# Shaping a minibinder against YurZ

The target, the alkylhydroperoxidase/carboxymuconolactone decarboxylase family protein YurZ: MESRGVKLPLEGQSTTTPENRHEKGLEVQKSIFGEIIDKMYESSPENQIHIQKYLSANCFGDYYTRTGLDVKTRELLTFCILLALGGCEPQLKGHIVGNLKVGNDKKVLLDAVTQALPYVGYPRTLNAIACLNEIMPE

The starting design, a 74-residue minibinder: DDDDFDDNSFIIHDITVYPTDDNVVVVVEFERGGKRYTKEFTISRDFLRIFGDDDKDAMETNALITAAVLIALS

The predicted pose of the binder on its target:
Amino acid sequence: MESRGVKLPLEGQSTTTPENRHEKGLEVQKSIFGEIIDKMYESSPENQIHIQKYLSANCFGDYYTRTGLDVKTRELLTFCILLALGGCEPQLKGHIVGNLKVGNDKKVLLDAVTQALPYVGYPRTLNAIACLNEIMPE
Amino acid sequence: DDDDFDDNSFIIHDITVYPTDDNVVVVVEFERGGKRYTKEFTISRDFLRIFGDDDKDAMETNALITAAVLIALS
Repeated sequence: MESRGVKLPLEGQSTTTPENRHEKGLEVQKSIFGEIIDKMYESSPENQIHIQKYLSANCFGDYYTRTGLDVKTRELLTFCILLALGGCEPQLKGHIVGNLKVGNDKKVLLDAVTQALPYVGYPRTLNAIACLNEIMPE
Repeated sequence: DDDDFDDNSFIIHDITVYPTDDNVVVVVEFERGGKRYTKEFTISRDFLRIFGDDDKDAMETNALITAAVLIALS
């Protein structure tokens, strides 16, 4: 019996199991980012492939598949988390593309950057705007 | 089973938004370092850049963004 079997009163509910979380996570990951995910797996050395598996199973299998927040909102919040962490510009650009795929346009992302500005400051904000203009020049 | 994924992720499990007259309360359940936490934020409507009290979708989204940013910075 897993120690994390204790239920909490939550709005969202899991839609995956320990046995299928990697497969379901990979499905969501590909639905957002496409076939580049296969290339990421193929290009990963054996001593680094576990990072790709964790990403698919945990972030996308356990997190993105939960009910309560739709994928459009979850992708937006991931963009905001990466923006706030800083130093994550390659990942930020990838998630800008992911946000477009799930229906968040440039105005939505600019509004999110503006909302984050009082907390993250101007350097991180200007870096995020540069990433946005690179991916979505118009 | 020694799961290779332990203690290194930051994951938002769920968020509940509860607006009041002057504020929005956001309750976030998240996982960090393999442990679950619940945090509550009370954020003023003025700080959320909500245009009018009847724009519930914008207010809710801005509250979620603010909570995610604050947790990421913590």

The site on YurZ is mostly helical. Target residues Leu76, Leu77, Cys80, Ile81, Ala84 and Ala112 form a nonpolar surface, accompanied by Tyr63, Tyr119 and polar groups such as Arg66, Arg74, Asp111 and Gln115. The binder meets it mainly with its first strand and its helix.

All structures here are predicted, and every outcome is computed from their interfaces rather than measured. Each trial makes substitutions in the working design, the best binder so far, and only an improvement is carried forward.

## Trial 1: Position 25

Q: What does p.Val25Ile do in the binder's second strand?

A: The variant is about as good a predicted binder as the start, which remains the working design. Neither side chain has a lasting contact with YurZ, so the extra carbon appears to have little to do. Elsewhere, binder Tyr18 gains contact with target Lys7, without evident benefit.

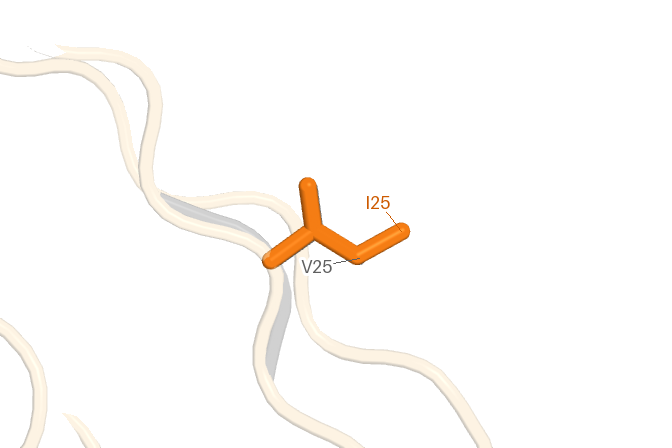
Close-up of p.Val25Ile, with the old side chain gray and the new one orange; target residues, blue in close-ups, are too distant to appear here. These views use one predicted model apiece and draw its polar contacts as dashes; the text follows the consensus of the predictions, so the two can differ.

## Trial 2: Position 68

Q: How does the helix respond to p.Ala68Asp?

A: The result is a much poorer predicted binder. Binder Ala68 grazes target Leu77 and Ile81, whereas the aspartate variant cannot be placed reliably on YurZ. The likely cost is stripping water from a charged group beside nonpolar residues that offer nothing in return.

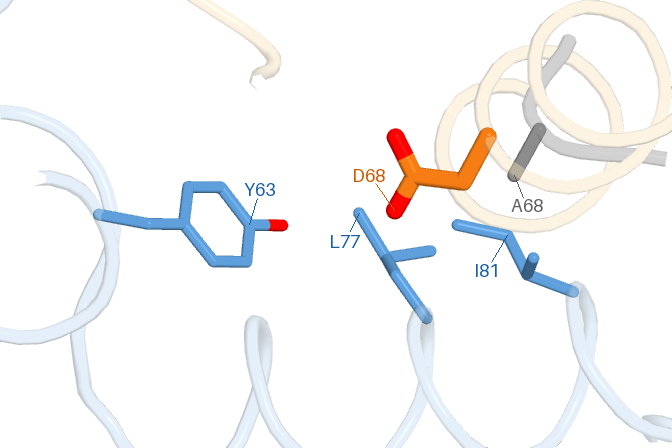
The p.Ala68Asp variant laid onto the earlier pose, beside target Tyr63, Leu77 and Ile81.

## Trial 3: Position 15

Q: What follows from p.Ile15Val in the first strand?

A: It gives a better predicted binder, which becomes the working design. Both side chains rest against target Leu69, so the contacts do not explain the gain. Valine is one carbon smaller and keeps the branched shape that suits a strand.

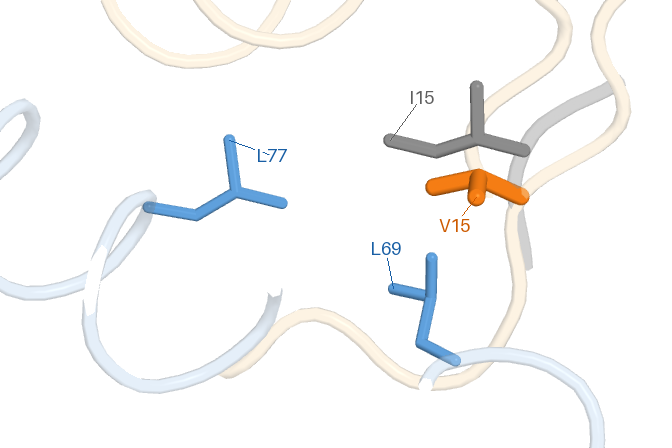
Close-up of p.Ile15Val with target Leu69 and Leu77.

## Trial 4: Position 48

Q: How does the loop substitution p.Leu48Met fare?

A: This is a poorer predicted binder. Leucine and methionine each only brush target Gln115, but the binder shifts on the target. The more flexible methionine may support the loop differently, though the contacts reveal no clear cause.

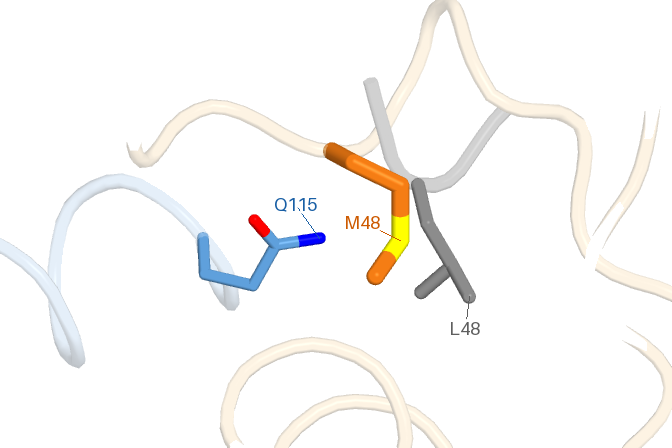
Close-up of p.Leu48Met with target Gln115.

## Trial 5: Positions 29 and 70

Q: What happens with p.Glu29Val in the second strand and p.Leu70Ile in the helix?

A: The pair makes neither a better nor a poorer predicted binder and is set aside. Binder position 29 gives up only a faint touch on target Pro9 and Leu10. Binder Ile70 lies against target Tyr119 as leucine did, suggesting that either nonpolar shape can cover the ring.

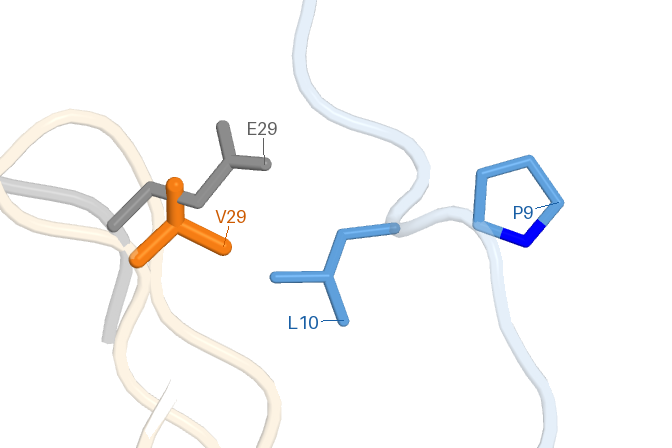
Close-up of p.Glu29Val with target Pro9 and Leu10.

## Trial 6: Positions 18 and 68

Q: What comes of p.Tyr18Arg in the first strand with p.Ala68Leu in the helix?

A: A far poorer predicted binder emerges. Binder Arg18 meets target Ser3 and Val6, where tyrosine only skimmed Val6, and binder Leu68 presses on target Leu77 and Ile81, which alanine hardly reached. Yet the binder moves, and its His13 loses a backbone hydrogen bond to target Arg74. Leucine may wedge the surfaces apart, although neither substitution is tested alone.

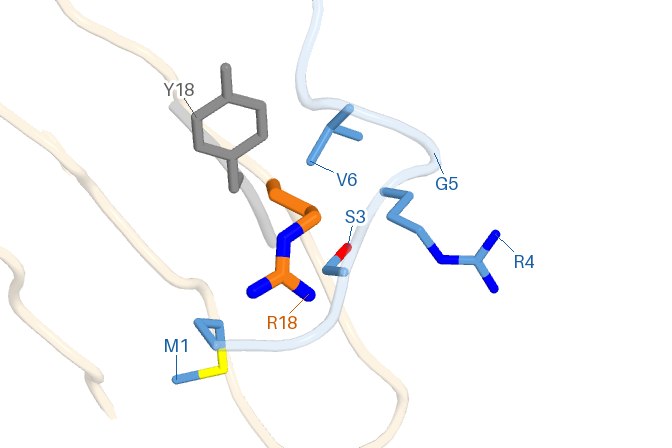
Close-up of p.Tyr18Arg with target Met1, Ser3, Arg4, Gly5 and Val6.

## Trial 7: Positions 10 and 12

Q: How do p.Phe10Val and p.Ile12Val affect the first strand?

A: They yield a comparable predicted binder, and the working design stands. Binder Val10 still reaches target Ile81, so an aromatic ring seems unnecessary there. Binder Val12 loses its own packing against that residue but keeps the backbone hydrogen bond to target Arg74. A new contact between binder Val69 and target Ala116 may compensate.

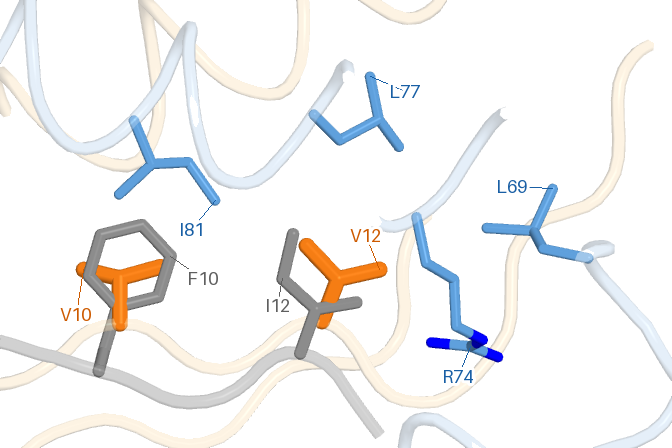
Close-up of p.Ile12Val and p.Phe10Val with target Leu69, Arg74, Leu77 and Ile81.

## Trial 8: Positions 12, 29, 65 and 73

Q: What if p.Ile12Met and p.Glu29Ser in the strands join p.Ile65Phe and p.Leu73Ala in the helix?

A: The combination is a much poorer predicted binder. No dependable placement emerges, so its contacts are unknown. Beforehand, binder Ile65 fits against target Cys80, Ala112 and Gln115, while binder Leu73 covers target Ala84 and Tyr119. Phenylalanine could crowd the first patch, and alanine could leave the second bare. Binder Ile12's hold on target Arg74 and Ile81 is also at stake, so the cause remains open.

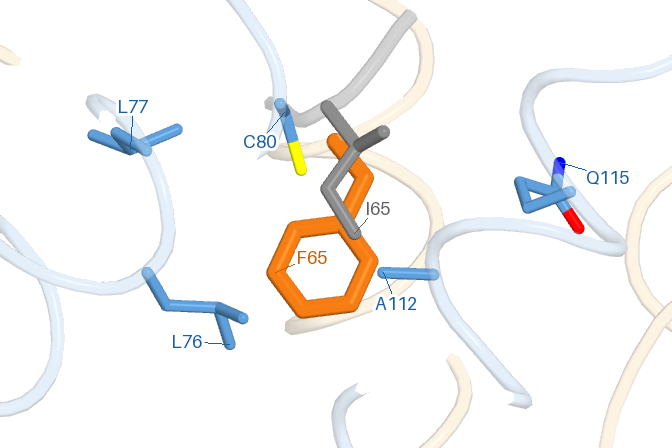
Close-up of p.Ile65Phe with target Leu76, Leu77, Cys80, Ala112 and Gln115.

## Trial 9: Positions 14, 27, 48 and 52

Q: What do p.Asp14Ile and p.Val27Thr in the strands do alongside the loop substitutions p.Leu48Phe and p.Gly52Glu?

A: Together they make a far poorer predicted binder. Binder position 14 trades a salt bridge with target Arg66 for packing against target Lys7, and position 27 lets go of target Val6. The new loop residues make little or no contact. As the binder shifts, its Ile12 and His13 lose their backbone hydrogen bonds to target Arg74, and its Val15 leaves target Leu69. An unseated first strand plausibly explains the drop, whichever substitution is responsible.

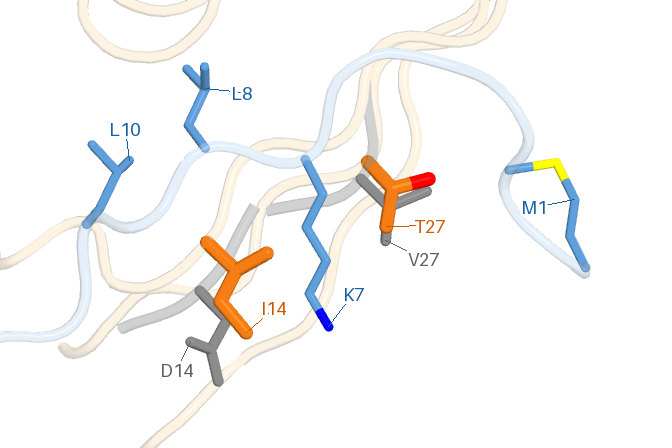
View of p.Asp14Ile and p.Val27Thr, the old binder laid onto the new pose, with target Met1, Lys7, Leu8 and Leu10.

## Trial 10: Positions 14, 47, 70 and 72

Q: How does the design fare with p.Asp14Ser in the first strand, p.Phe47Tyr in a loop, and p.Leu70Met and p.Ala72Met in the helix?

A: It is a much poorer predicted binder. Binder Tyr47 keeps phenylalanine's contacts and adds a hydrogen bond to the backbone of target Gln115. Binder Met70 stays on target Tyr119, and Met72 adds target Ala84 to alanine's partners, Ile81 and Leu85. However, the pose changes, and binder Ser14 touches target Lys7 in place of the salt bridge to Arg66. That lost charge pair or the bulk at position 72 may outweigh the gains.

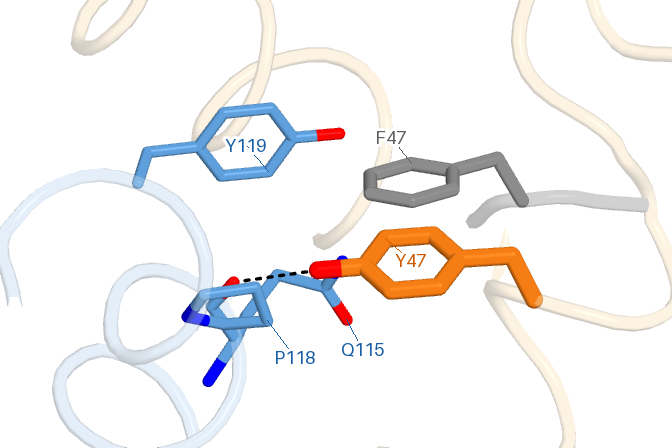
Close-up of p.Phe47Tyr with target Gln115, Pro118 and Tyr119.

## Trial 11: Positions 27 and 53

Q: What is the effect of p.Val27Ile in the second strand with p.Asp53Asn in a loop?

A: The variant is a similar predicted binder and is not kept. Binder position 27 loses its contact with target Val6, position 53 has no persistent partner either way, and the binder moves. The Val6 contact therefore looks dispensable.

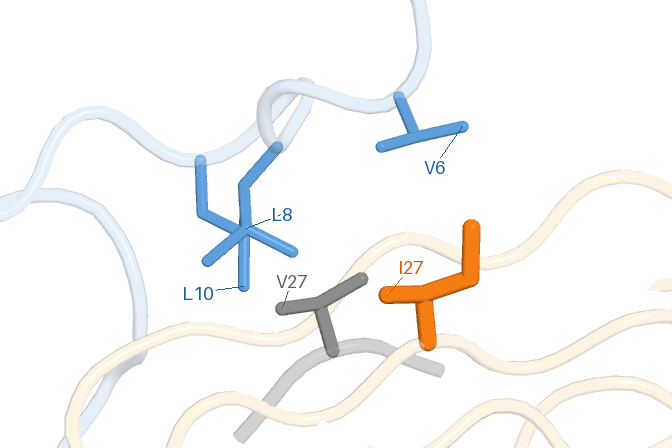
Close-up of p.Val27Ile with target Val6, Leu8 and Leu10.

## Trial 12: Positions 62 and 65

Q: What happens when the helix takes p.Asn62Ser and p.Ile65Thr?

A: The design becomes a poorer predicted binder. Binder Ser62 still touches target Gln115, while binder Thr65 keeps target Cys80 and Ala112 but exchanges Gln115 for Leu76. The pose shifts, and binder Phe5 meets target Asn58. Threonine's hydroxyl may suit this nonpolar patch badly, or serine may be too short to replace asparagine.

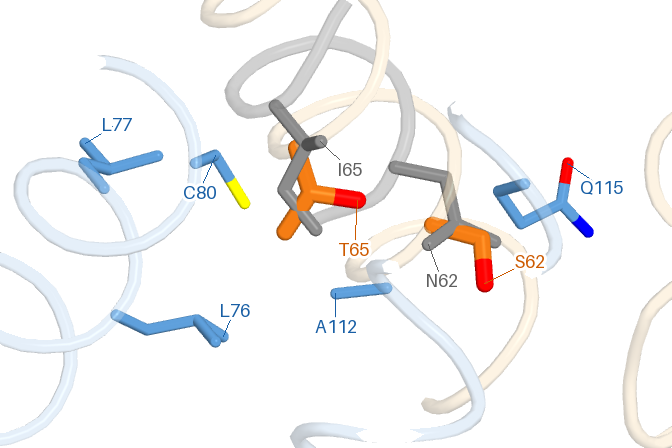
Close-up of p.Ile65Thr and p.Asn62Ser with target Leu76, Leu77, Cys80, Ala112 and Gln115.

## Trial 13: Positions 13 and 65

Q: What results from p.His13Leu in the first strand and p.Ile65Val in the helix?

A: This pair produces a better predicted binder, and both substitutions enter the working design. Binder Leu13 gives up histidine's hydrogen bond to target Tyr63 but still lies against the ring, adds target Arg66 and retains the backbone bond to Arg74. Binder Val65 holds target Cys80 and Ala112 while releasing Gln115.

Nearby, binder Ile12 and Ala68 settle onto target Leu77, although binder Val15 leaves target Leu69 and binder Thr66 loses its hydrogen bond to target Gln115. A snugger nonpolar fit may be the reason, but the credit belongs to the pair.

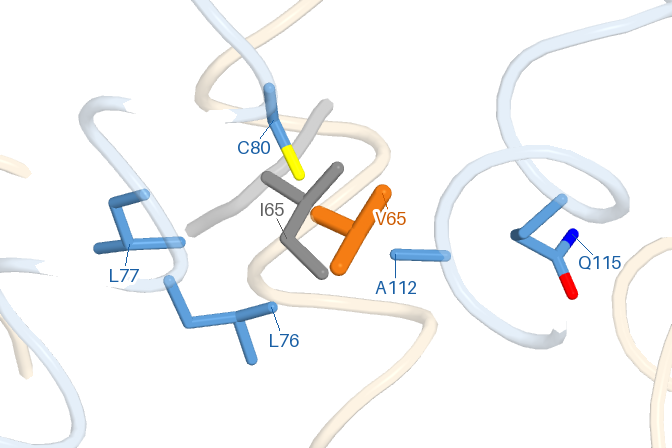
Close-up of p.Ile65Val with target Leu76, Leu77, Cys80, Ala112 and Gln115.

## Trial 14: Position 62

Q: What does p.Asn62Ser do on its own?

A: Alone, it gives a poorer predicted binder. From the helix, binder Asn62 both packs against target Gln115 and hydrogen-bonds to it, whereas serine scarcely reaches it. The binder shifts, its Ile12 leaving target Ile81 and its Ala68 leaving target Leu77. The longer amide seems to steady the helix, and its loss may also account for some of trial 12.

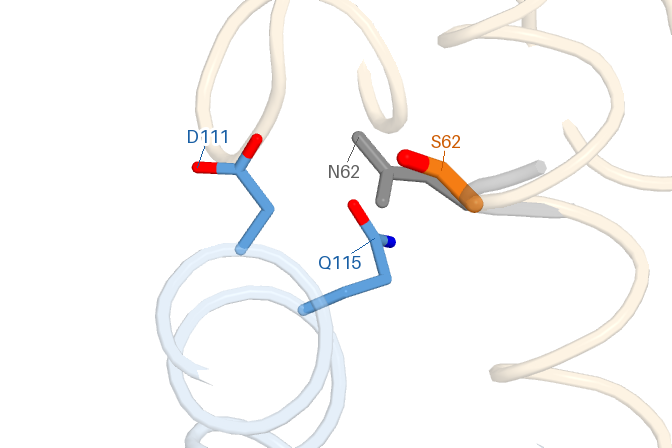
Close-up of p.Asn62Ser with target Asp111 and Gln115.

## Trial 15: Position 10

Q: How does the first strand respond to p.Phe10Lys?

A: The outcome is a far poorer predicted binder. Binder Phe10 sits against target Ile81, but the lysine variant docks differently, with Lys10 just grazing target Gln115. Since valine is tolerated here in trial 7, the trouble is probably the charge beside a nonpolar surface more than the missing ring.

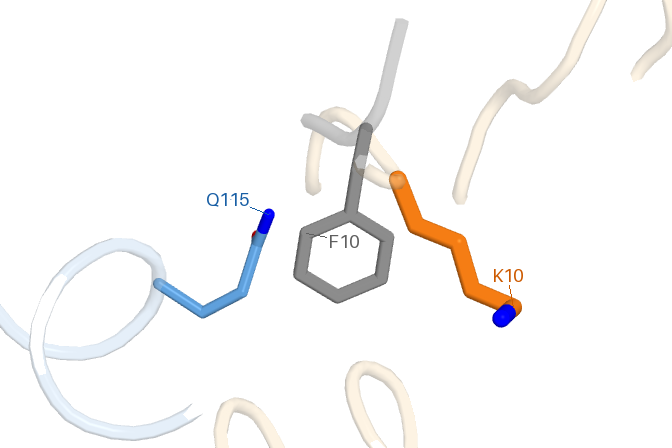
View of p.Phe10Lys, the old binder laid onto the new pose, with target Gln115.

## Trial 16: Positions 7, 18, 47 and 61

Q: What comes of p.Asp7Pro and p.Phe47Arg in loops, p.Tyr18Arg in the first strand and p.Thr61Arg in the helix?

A: The set makes a better predicted binder and becomes the working design. Binder Thr61 only skimmed target Leu76, but Arg61 lies along target Leu76 and Val108 and forms a salt bridge with Asp111. Arginine suits such a border, with a hydrocarbon stem for packing and a charged tip for pairing.

Binder Arg47 swaps packing against target Pro118 and Tyr119 for a backbone hydrogen bond to Gln115. Binder Arg49 gains target Thr114 and its own salt bridge to Asp111, while binder Phe51 leaves target Thr114, Gln115 and Pro118. Binder positions 7 and 18 have no stable contact before or after.

The salt bridges are a plausible source of the gain, though no substitution is isolated. Arg18's presence here also points toward Leu68 as the problem in trial 6.

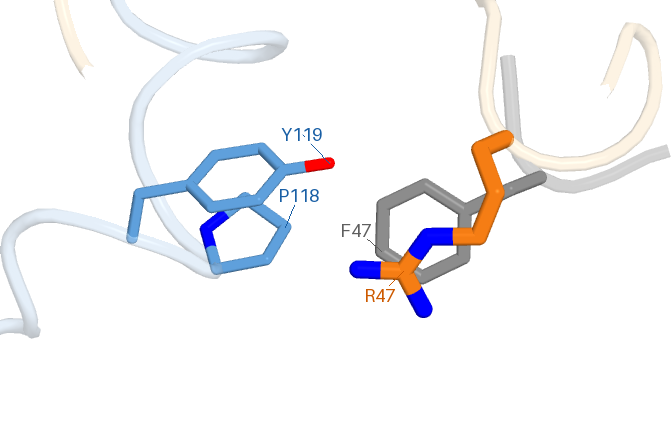
Close-up of p.Phe47Arg with target Pro118 and Tyr119.

## Trial 17: Position 40

Q: What does the charge reversal p.Glu40Arg do in the third strand?

A: It leaves an essentially equivalent predicted binder, so the working design keeps glutamate. Neither residue engages YurZ consistently, suggesting that added positive charge does little without a partner.

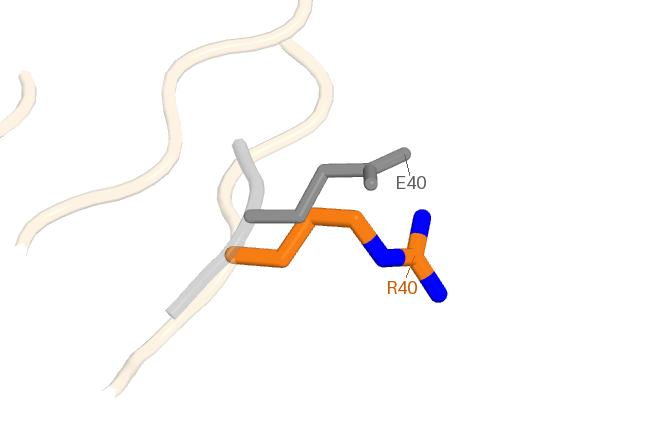
Close-up of p.Glu40Arg, with no target residue near enough to draw.

## Trial 18: Positions 11 and 16

Q: How do p.Ile11Val and p.Thr16Pro fare in the first strand?

A: They make a poorer predicted binder. Binder Val11 keeps target Tyr63 but loses Tyr64, while binder Pro16 meets target Val6 and Leu10, where threonine had no regular partner. Despite new packing by binder Asp14 and Ile50, binder Arg49 loses its links to target Asp111, Thr114 and Gln115. Reduced tyrosine coverage could be responsible, as could proline, which lacks the backbone NH used in strand pairing.

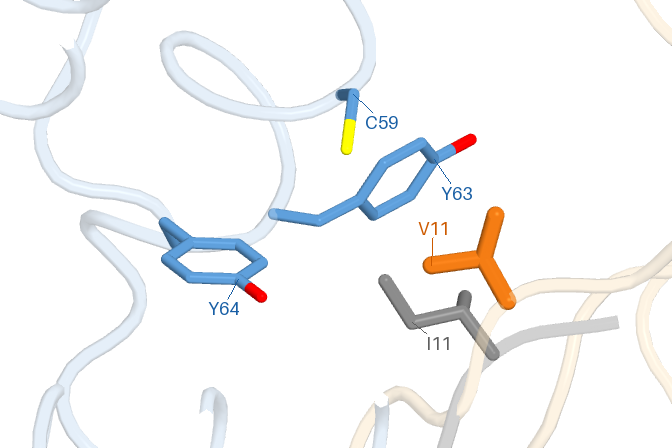
Close-up of p.Ile11Val with target Cys59, Tyr63 and Tyr64.

## Trial 19: Positions 12 and 13

Q: What happens with p.Ile12Phe and p.Leu13Trp in the first strand?

A: A poorer predicted binder results. Binder Phe12 preserves isoleucine's contacts with target Arg74, Leu77 and Ile81. Binder Trp13, however, leaves target Tyr63 and Arg66 and merely brushes Leu69, while binder Glu31 loses its hydrogen bond and packing with target Tyr63. Tryptophan may be too large for leucine's place, though the pair is not separated.

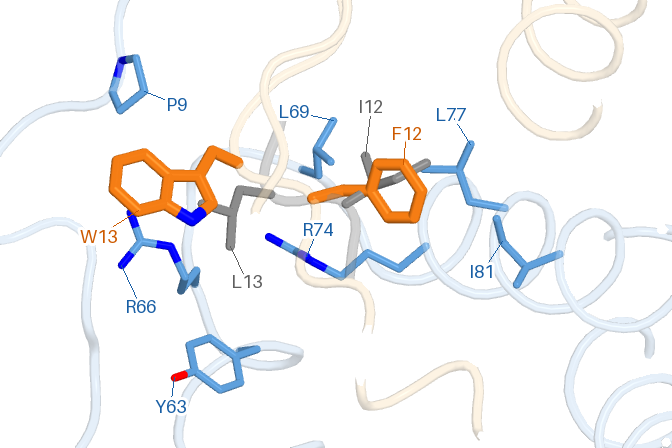
Close-up of p.Ile12Phe and p.Leu13Trp with target Tyr63, Arg66, Leu69, Arg74, Leu77 and Ile81.

## The final design

The best design comes from trial 16 and carries p.Asp7Pro, p.His13Leu, p.Ile15Val, p.Tyr18Arg, p.Phe47Arg, p.Thr61Arg and p.Ile65Val. It is a far better predicted binder than the start, with a confidently modelled interface.

Its sequence: DDDDFDPNSFIILDVTVRPTDDNVVVVVEFERGGKRYTKEFTISRDRLRIFGDDDKDAMERNALVTAAVLIALS

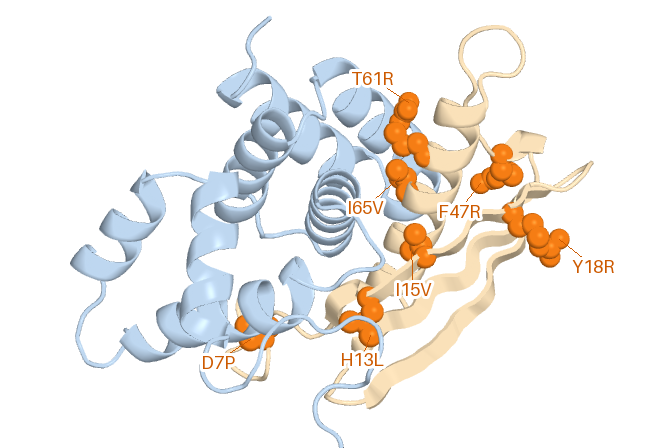
The whole final complex, with the target pale blue, the binder pale orange and side chains that differ from the start as orange spheres.

## What YurZ wants from a binder

The predictions favor a nonpolar first strand with a backbone hydrogen bond to target Arg74. Binder positions 10 and 12 cover the area around target Ile81, and both tolerate valine. Binder Ile11 and Leu13 lie against target Tyr63, with binder Glu31 adding a hydrogen bond. Valine is preferred to isoleucine at binder position 15, and Asp14 looks worth keeping, though it is only replaced in combinations.

Along the binder's helix, they favor small Ala68, modest nonpolar Val65, and hydrophobic residues at 69, 70, 72 and 73 facing target Ile81, Ala84 and Tyr119. At the polar edge, binder Asn62 is preferred to serine, and the best design pairs its Arg49 and Arg61 with target Asp111.

The predictions disfavor charge against the nonpolar patch, as with binder Lys10 or Asp68, and also methionine at loop position 48. Less certainly, because the evidence comes from combined substitutions, they discourage bulky residues at binder positions 13, 65, 68 and 72, and proline at 16. Overall, they favor side chains that fit while leaving the strand and helix seated, since added contacts alone do not ensure a better predicted binder.